# Design review: a minibinder for a CHRD domain-containing protein

The target is a CHRD domain-containing protein from Hypocreomycetidae, or possibly one domain of it: MKASILAVAAFAASVIATPVHKDKNPKSPFVFTSTYSIVATPDQVVNPQNQFTGGLAGAIGYYNFGINSYENTICYNITLVGFQGEYQSGADTATHIHEAPRGQSGPPRIALPNPDPVDQSAIRRSIGCLTGPFMTGIETNGIDTGTSFHVSQIEAGPMGFFADVHSSLAVPGAVRGQFGRKNR

The starting design is a 68-residue, three-helix minibinder: MSEEQREFYKEILRQMLRFELKLVKKGRLSEEQLKVKLKPIGKNAKSVGLTQEEFLEVFEEVYKEVLE

Predicted structure:
Amino acid sequence: MKASILAVAAFAASVIATPVHKDKNPKSPFVFTSTYSIVATPDQVVNPQNQFTGGLAGAIGYYNFGINSYENTICYNITLVGFQGEYQSGADTATHIHEAPRGQSGPPRIALPNPDPVDQSAIRRSIGCLTGPFMTGIETNGIDTGTSFHVSQIEAGPMGFFADVHSSLAVPGAVRGQFGRKNR
Amino acid sequence: MSEEQREFYKEILRQMLRFELKLVKKGRLSEEQLKVKLKPIGKNAKSVGLTQEEFLEVFEEVYKEVLE
Repeated sequence: MKASILAVAAFAASVIATPVHKDKNPKSPFVFTSTYSIVATPDQVVNPQNQFTGGLAGAIGYYNFGINSYENTICYNITLVGFQGEYQSGADTATHIHEAPRGQSGPPRIALPNPDPVDQSAIRRSIGCLTGPFMTGIETNGIDTGTSFHVSQIEAGPMGFFADVHSSLAVPGAVRGQFGRKNR
Repeated sequence: MSEEQREFYKEILRQMLRFELKLVKKGRLSEEQLKVKLKPIGKNAKSVGLTQEEFLEVFEEVYKEVLE
């Protein structure tokens, strides 16, 4: 394990050493094909029977995404305020993008890192990027629900996707927000 | 890049690596799958100007944090 992991680290470092195609002065290291700004609220949460649950009163989530569909990459900047309880989900994390129209439940397609507390405040943040192949840790018919998901599917129909986070105090979800039309 | 911006990107890199290494710890990500995930992470780090040495230092730091 330890020797193998160091070999993996050396491999990753060698990828960094590879020359970048003549981009010696990048003005934007992340080129997005689309971006989305989502306000996730408790009143948008539904359970598996598509019934509104009321979520976690007092919580709100600000989800900002940038997608590069040529690279199958999604970058996230998530601010979560007023979250209570523990992160709880059967998936690999409790912060997800799901596939379903507004008012309906559906499978997770991406499991995102859970927002961490900022100092001792009630504010939590998660910032980074994920590149497919994606995994969620939830299986349907023995297949991970993130398998074969590509971020271009969000671009093709953003209103069919939502972002959320799950709490031990609101297991169907604490807050939820639907993707809308992509930003210009 | 300012030293402040460099430290900010290193913190983002730590989060991305921590996420993948936690999946390795859980048995959800094999060593071969980790290599696949590290390629775009390394490319991202390079695009923001981090050196190979800086990437390796951060990786070893997070590896110890998560797996040791």

The binder's first helix lies along the target strand running from Arg125 to Thr131, and the following loop meets target Asp92 and Asp144. Its second and third helices hold the target's largely hydrophobic N-terminal helix, with the second also reaching the loops around target Phe30 and Pro133.

All structures and outcomes here are computed, and none has been confirmed by experiment. Each mutant is compared with the parent, meaning the best design up to that point.

## The edges of the site

The first mutant, Glu20→His, replaces a residue in the binder's first helix that only grazes target Leu130. Its predicted effect is to strengthen binding greatly, and it becomes the parent. The histidine is just as distant a neighbor of Leu130, while binder Glu31 loses packing against the target helix and binder Lys43 loses its salt bridge to target Glu71. These contacts do not explain the gain.

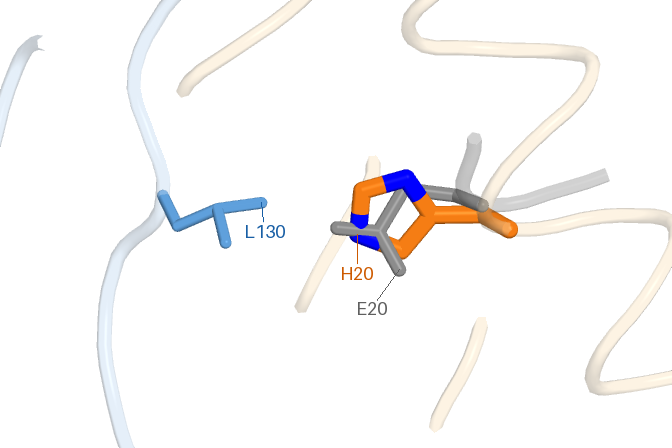
Glu20→His beside target Leu130, with the old side chain gray, the new one orange and target residues blue. Here and below, any dashes link polar atoms that lie close in one sampled model; the text follows the consensus of the predictions, so the two can differ.

Ser47→Arg changes a second-helix residue that rests against target Ala17. Predicted binding is higher, and the arginine is carried forward. It packs on target Pro29, suggesting that a larger side chain reaches surface that serine cannot.

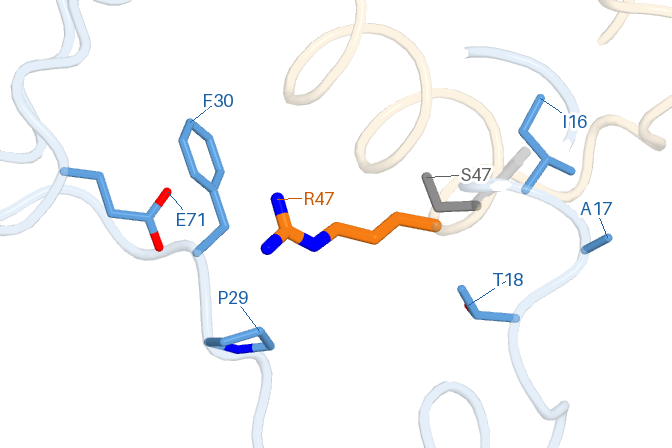
Ser47→Arg among target Ile16, Ala17, Pro29, Phe30 and Glu71.

Arg47→Ile puts a branched hydrocarbon in place of that arginine on target Pro29. This is a probable wash in the model, so arginine stays. Isoleucine also packs on Pro29, which implies that covering the ring matters more than carrying a charge.

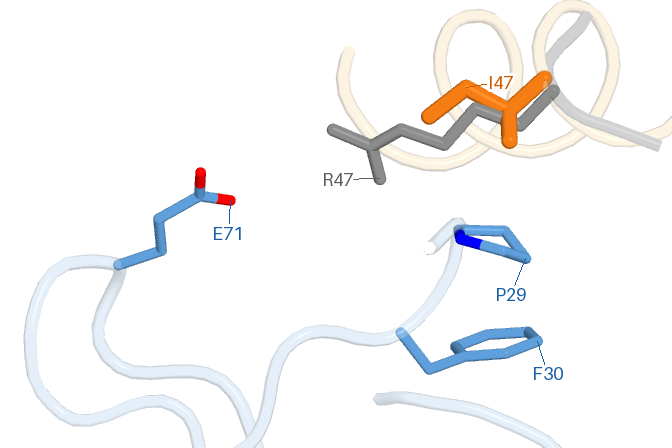
Arg47→Ile near target Pro29, Phe30 and Glu71.

## Hydrophobic faces and the target's N-terminal helix

Phe19→Leu + Leu34→Phe alters two binder helices at once. Phe19 sits against target Thr93, Pro113 and Leu130, and Leu34 against target Val8. The pair sharply weakens predicted binding and is dropped. No reliable complex emerges. Leucine may underfill the first site or phenylalanine may crowd the second, but the effects cannot be separated.

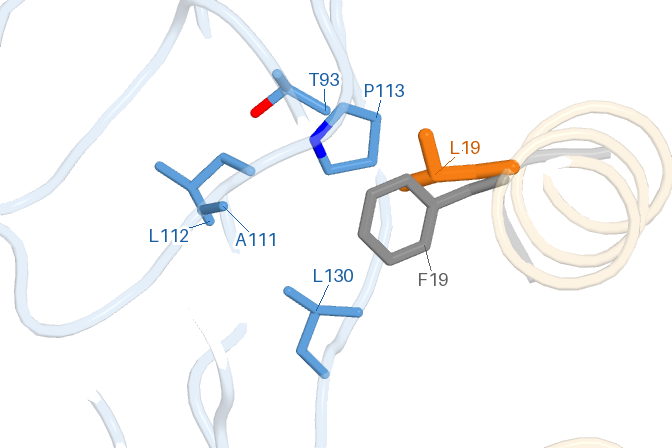
Phe19→Leu, with the mutant overlaid on the parent's pose, near target Thr93, Pro113 and Leu130.

Glu31→Lys reverses the charge of a second-helix residue that hydrogen-bonds to target Ser4 and touches Ile5. Computed binding is steady, and the parent stands. Lysine packs on target Ser4 and Val8 without the hydrogen bond, so neither that bond nor the negative charge appears essential.

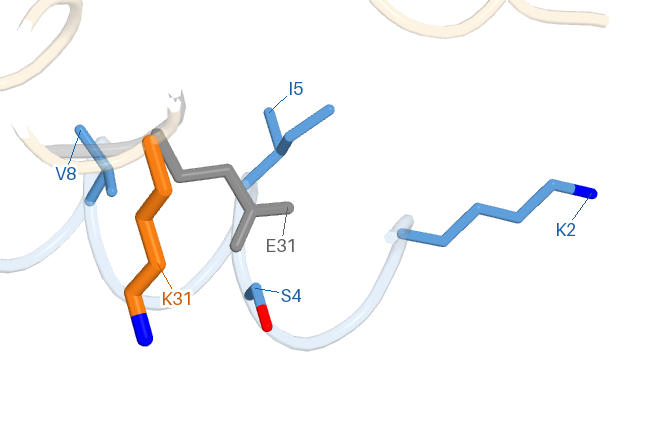
Glu31→Lys beside target Ser4, Ile5 and Val8.

## The loop facing Asp92 and Asp144

Arg28→Thr shortens a binder loop residue that forms salt bridges with target Asp92 and Asp144 and packs on Asp92 and Met135. The model indicates a severe impairment, and the replacement is discarded. The binder no longer settles into a dependable position, presumably because threonine has neither the reach nor the charge to engage the aspartates.

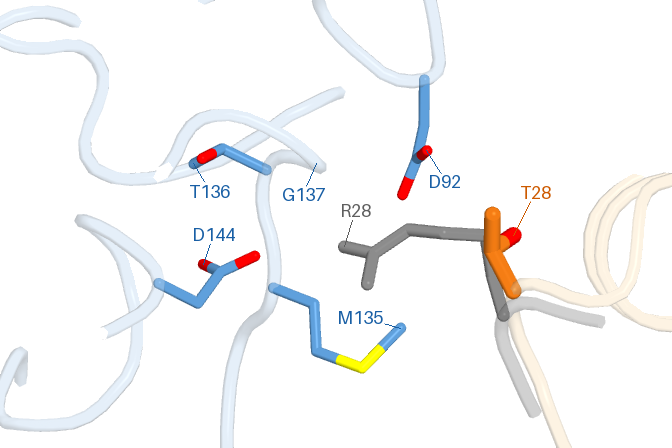
Arg28→Thr facing target Asp92, Met135 and Asp144.

Arg28→Phe + Thr51→Val replaces the same arginine along with a residue in the binder's next loop that brushes target Ile16. Predicted binding weakens drastically, and neither replacement is kept. The docking is again uncertain. Lost charge pairing would fit the threonine result, although Val51 may contribute.

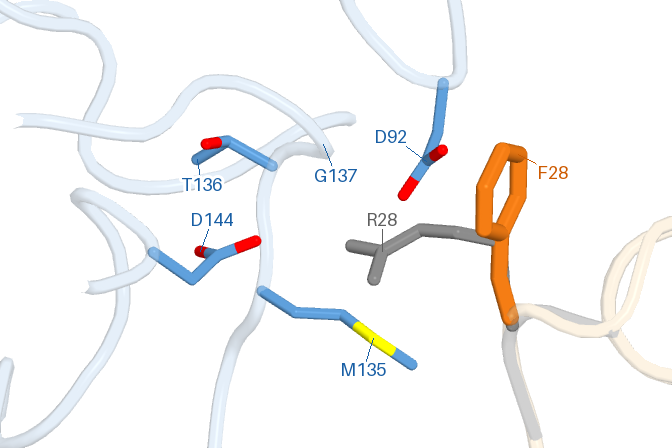
Arg28→Phe, with the mutant superposed on the parent's pose, near target Asp92, Met135 and Asp144.

## The strand and its surroundings

Gln15→Arg + Phe59→Leu combines replacements in the binder's first and third helices. Gln15 is in marginal contact with target Asp116 and Arg125 through Ile127, while Phe59 packs on target Ile5 and Ala9. Expected binding is higher, and both enter the parent. Arg15 forms a salt bridge with Asp116 and a hydrogen bond to the Arg125 backbone, Leu59 only skims the target helix, and binder Lys39 gains packing on target Val15. The arginine's polar contacts are a plausible cause, but neither replacement is tested alone.

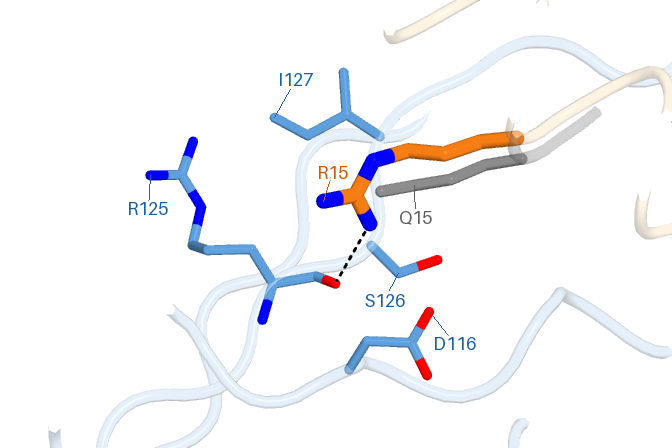
Gln15→Arg near target Asp116, Arg125, Ser126 and Ile127.

Ile12→Ala trims a first-helix side chain that packs on target Ile127. The prediction is a probable impairment, so isoleucine remains. Alanine hardly reaches Ile127, likely leaving this hydrophobic part of the strand poorly covered.

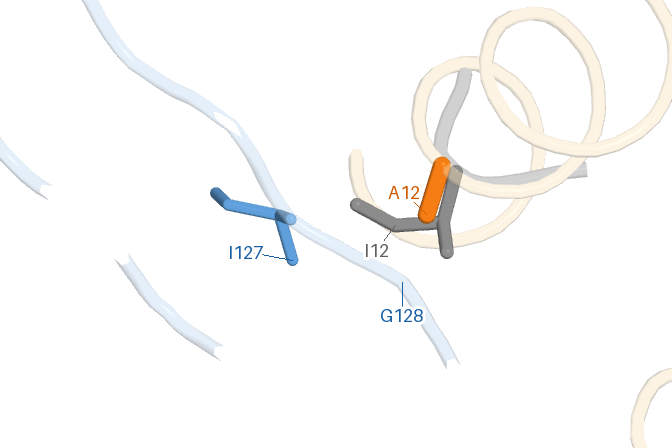
Ile12→Ala opposite target Ile127 and Gly128.

## The acidic patch and the third helix

Arg28→Lys keeps a positive charge on the binder residue that bridges target Asp92 and Asp144. It weakens modelled binding and is set aside. Lysine holds on to Asp92 but loses Asp144 and Met135. Taken with the other mutants here, this suggests that charge does part of the job, while arginine's longer, broader tip is needed to span both aspartates.

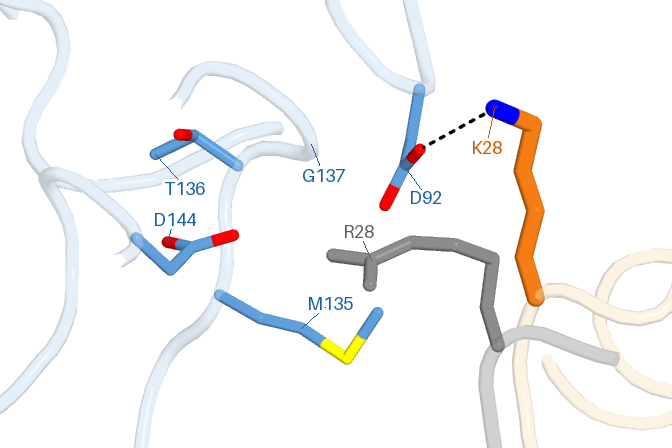
Arg28→Lys facing target Asp92, Met135 and Asp144.

Leu56→Lys + Leu59→Met changes the binder's third helix, where Leu56 packs on target Ala9 and Ala13 and Leu59 lightly touches Val8, Ala9 and Ala12. Predicted binding holds steady, and the parent is unchanged. Lys56 retains only a glancing contact with Ala9, while Met59 packs against it. This face may be tolerant, or a loss and a gain may cancel.

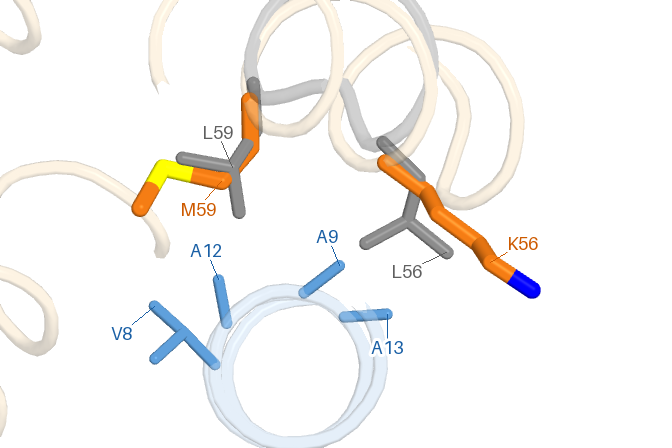
Leu56→Lys + Leu59→Met along target Val8, Ala9, Ala12 and Ala13.

Leu23→Tyr enlarges a first-helix residue lying against target Asp92 and Met135. The computed result is a probable impairment, and leucine is retained. Tyrosine keeps both neighbors and adds a hydrogen bond to Asp92, but binder Glu31 and Lys46 lose packing on the target helix. The ring may shift the binder at a cost that the new bond does not repay.

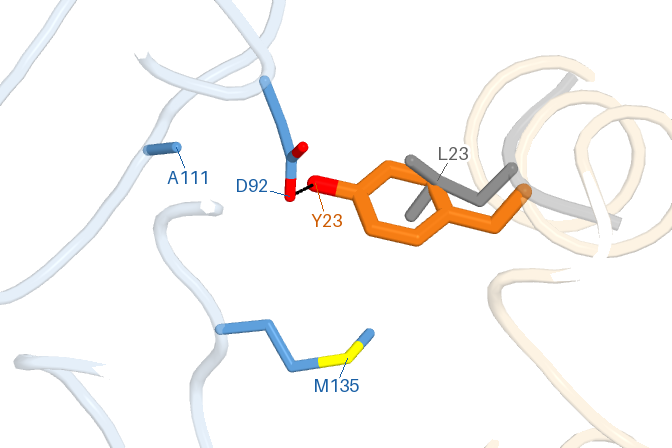
Leu23→Tyr near target Asp92, Ala111 and Met135.

## From Ile127 to Met135, and across to Phe30

Lys37→Val replaces a second-helix residue that hydrogen-bonds to the backbone of target Thr131 and Pro133. Predicted binding is greatly weakened, and the mutant is dropped. No trustworthy arrangement is found, consistent with valine being short and unable to donate a side-chain hydrogen bond.

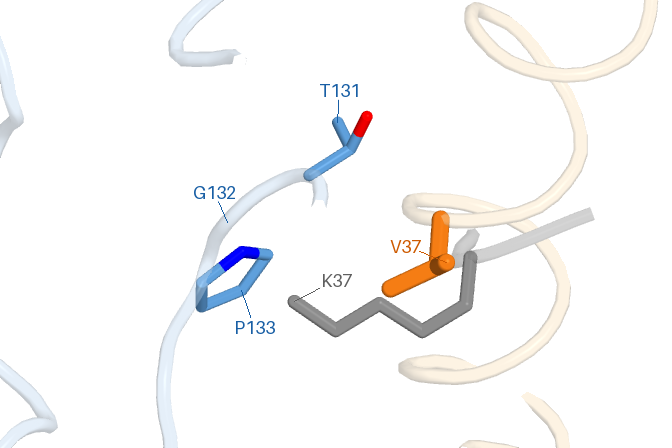
Lys37→Val beside target Thr131, Gly132 and Pro133.

Ile12→Pro + Leu29→Lys replaces the binder's contact with target Ile127 and a loop residue that packs on target Met135. Expected binding is far lower, and neither is adopted. The model cannot place the binder with confidence. Proline may disrupt the first helix, and lysine puts charge at a hydrophobic contact, so either could be responsible.

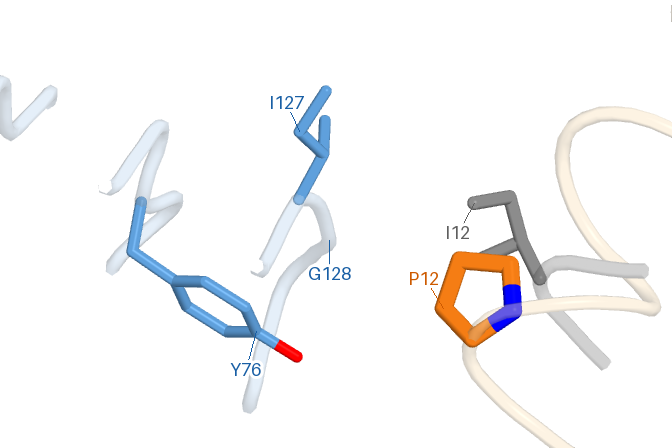
Ile12→Pro near target Tyr76, Ile127 and Gly128.

Asn44→Phe changes a polar second-helix residue that already packs on target Phe30. The model points to a probable improvement, and this becomes the parent. Phe44 meets the same ring, likely offering it a larger and better-matched nonpolar surface. Elsewhere, binder Tyr63 gains contact with target Met1 and binder Glu31 loses its packing on target Ser4.

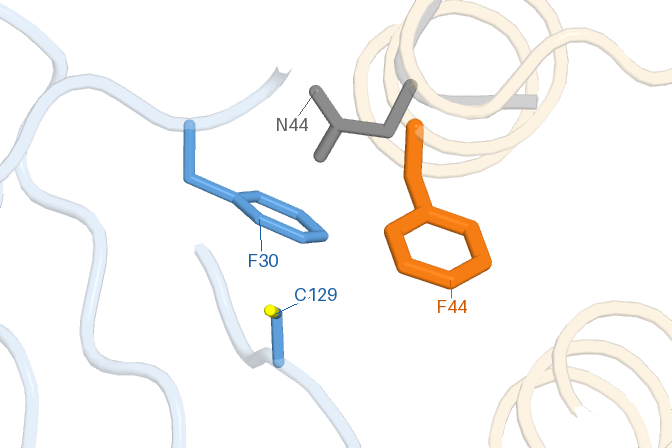
Asn44→Phe next to target Phe30 and Cys129.

Lys37→Asn puts a shorter, neutral donor at the binder position that bonds to the backbone of target Thr131 and Pro133. It weakens predicted binding substantially, so lysine stays. Asparagine keeps the bond to Thr131 but misses Pro133, and binder Val48 loses contact with target Phe30. Together with valine, this suggests that the site needs lysine's reach, its charge or both.

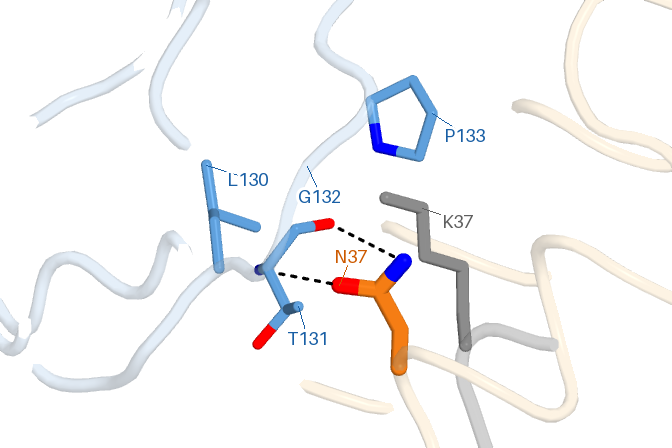
Lys37→Asn beside target Leu130, Thr131, Gly132 and Pro133.

## The resulting design

The best design is the Asn44→Phe mutant, which also carries Gln15→Arg + Glu20→His + Ser47→Arg + Phe59→Leu. It is predicted to bind far better than the starting design, with a confidently modelled interface.

Its sequence is: MSEEQREFYKEILRRMLRFHLKLVKKGRLSEEQLKVKLKPIGKFAKRVGLTQEEFLEVLEEVYKEVLE

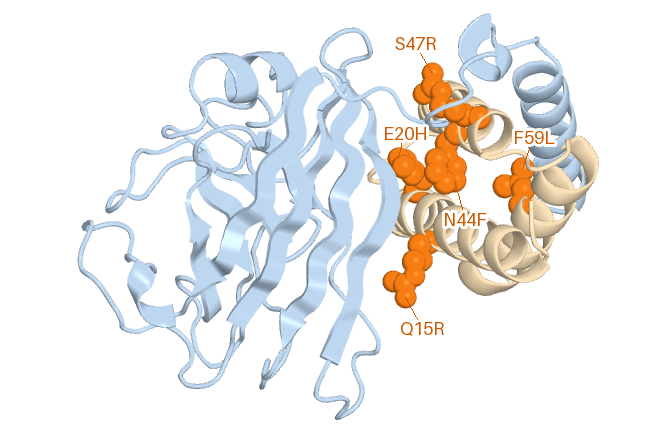
The final complex, with the target pale blue, the binder pale orange and side chains that differ from the start shown as orange spheres.

## What this target wants

The predictions favor long, positively charged side chains at two binder positions: Arg28 between target Asp92 and Asp144, and Lys37 against the backbone of target Thr131 and Pro133. Every substitute tried at either fares worse.

They also favor hydrophobic coverage, with binder Ile12 on target Ile127, Phe44 on target Phe30, and a sizeable residue such as arginine or isoleucine at 47 on target Pro29. Binder His20 is worth keeping, though its benefit is unexplained. Arg15, facing target Asp116, is supported only in combination with Leu59. Binder Phe19, Leu29 and Leu34 are sensible to preserve, but the evidence comes only from paired replacements.

Binder position 31, and positions 56 and 59 taken together, appear more forgiving. The predictions argue against shortening or neutralizing residues 28 and 37, shrinking residue 12, and placing tyrosine at 23, even though it adds a hydrogen bond.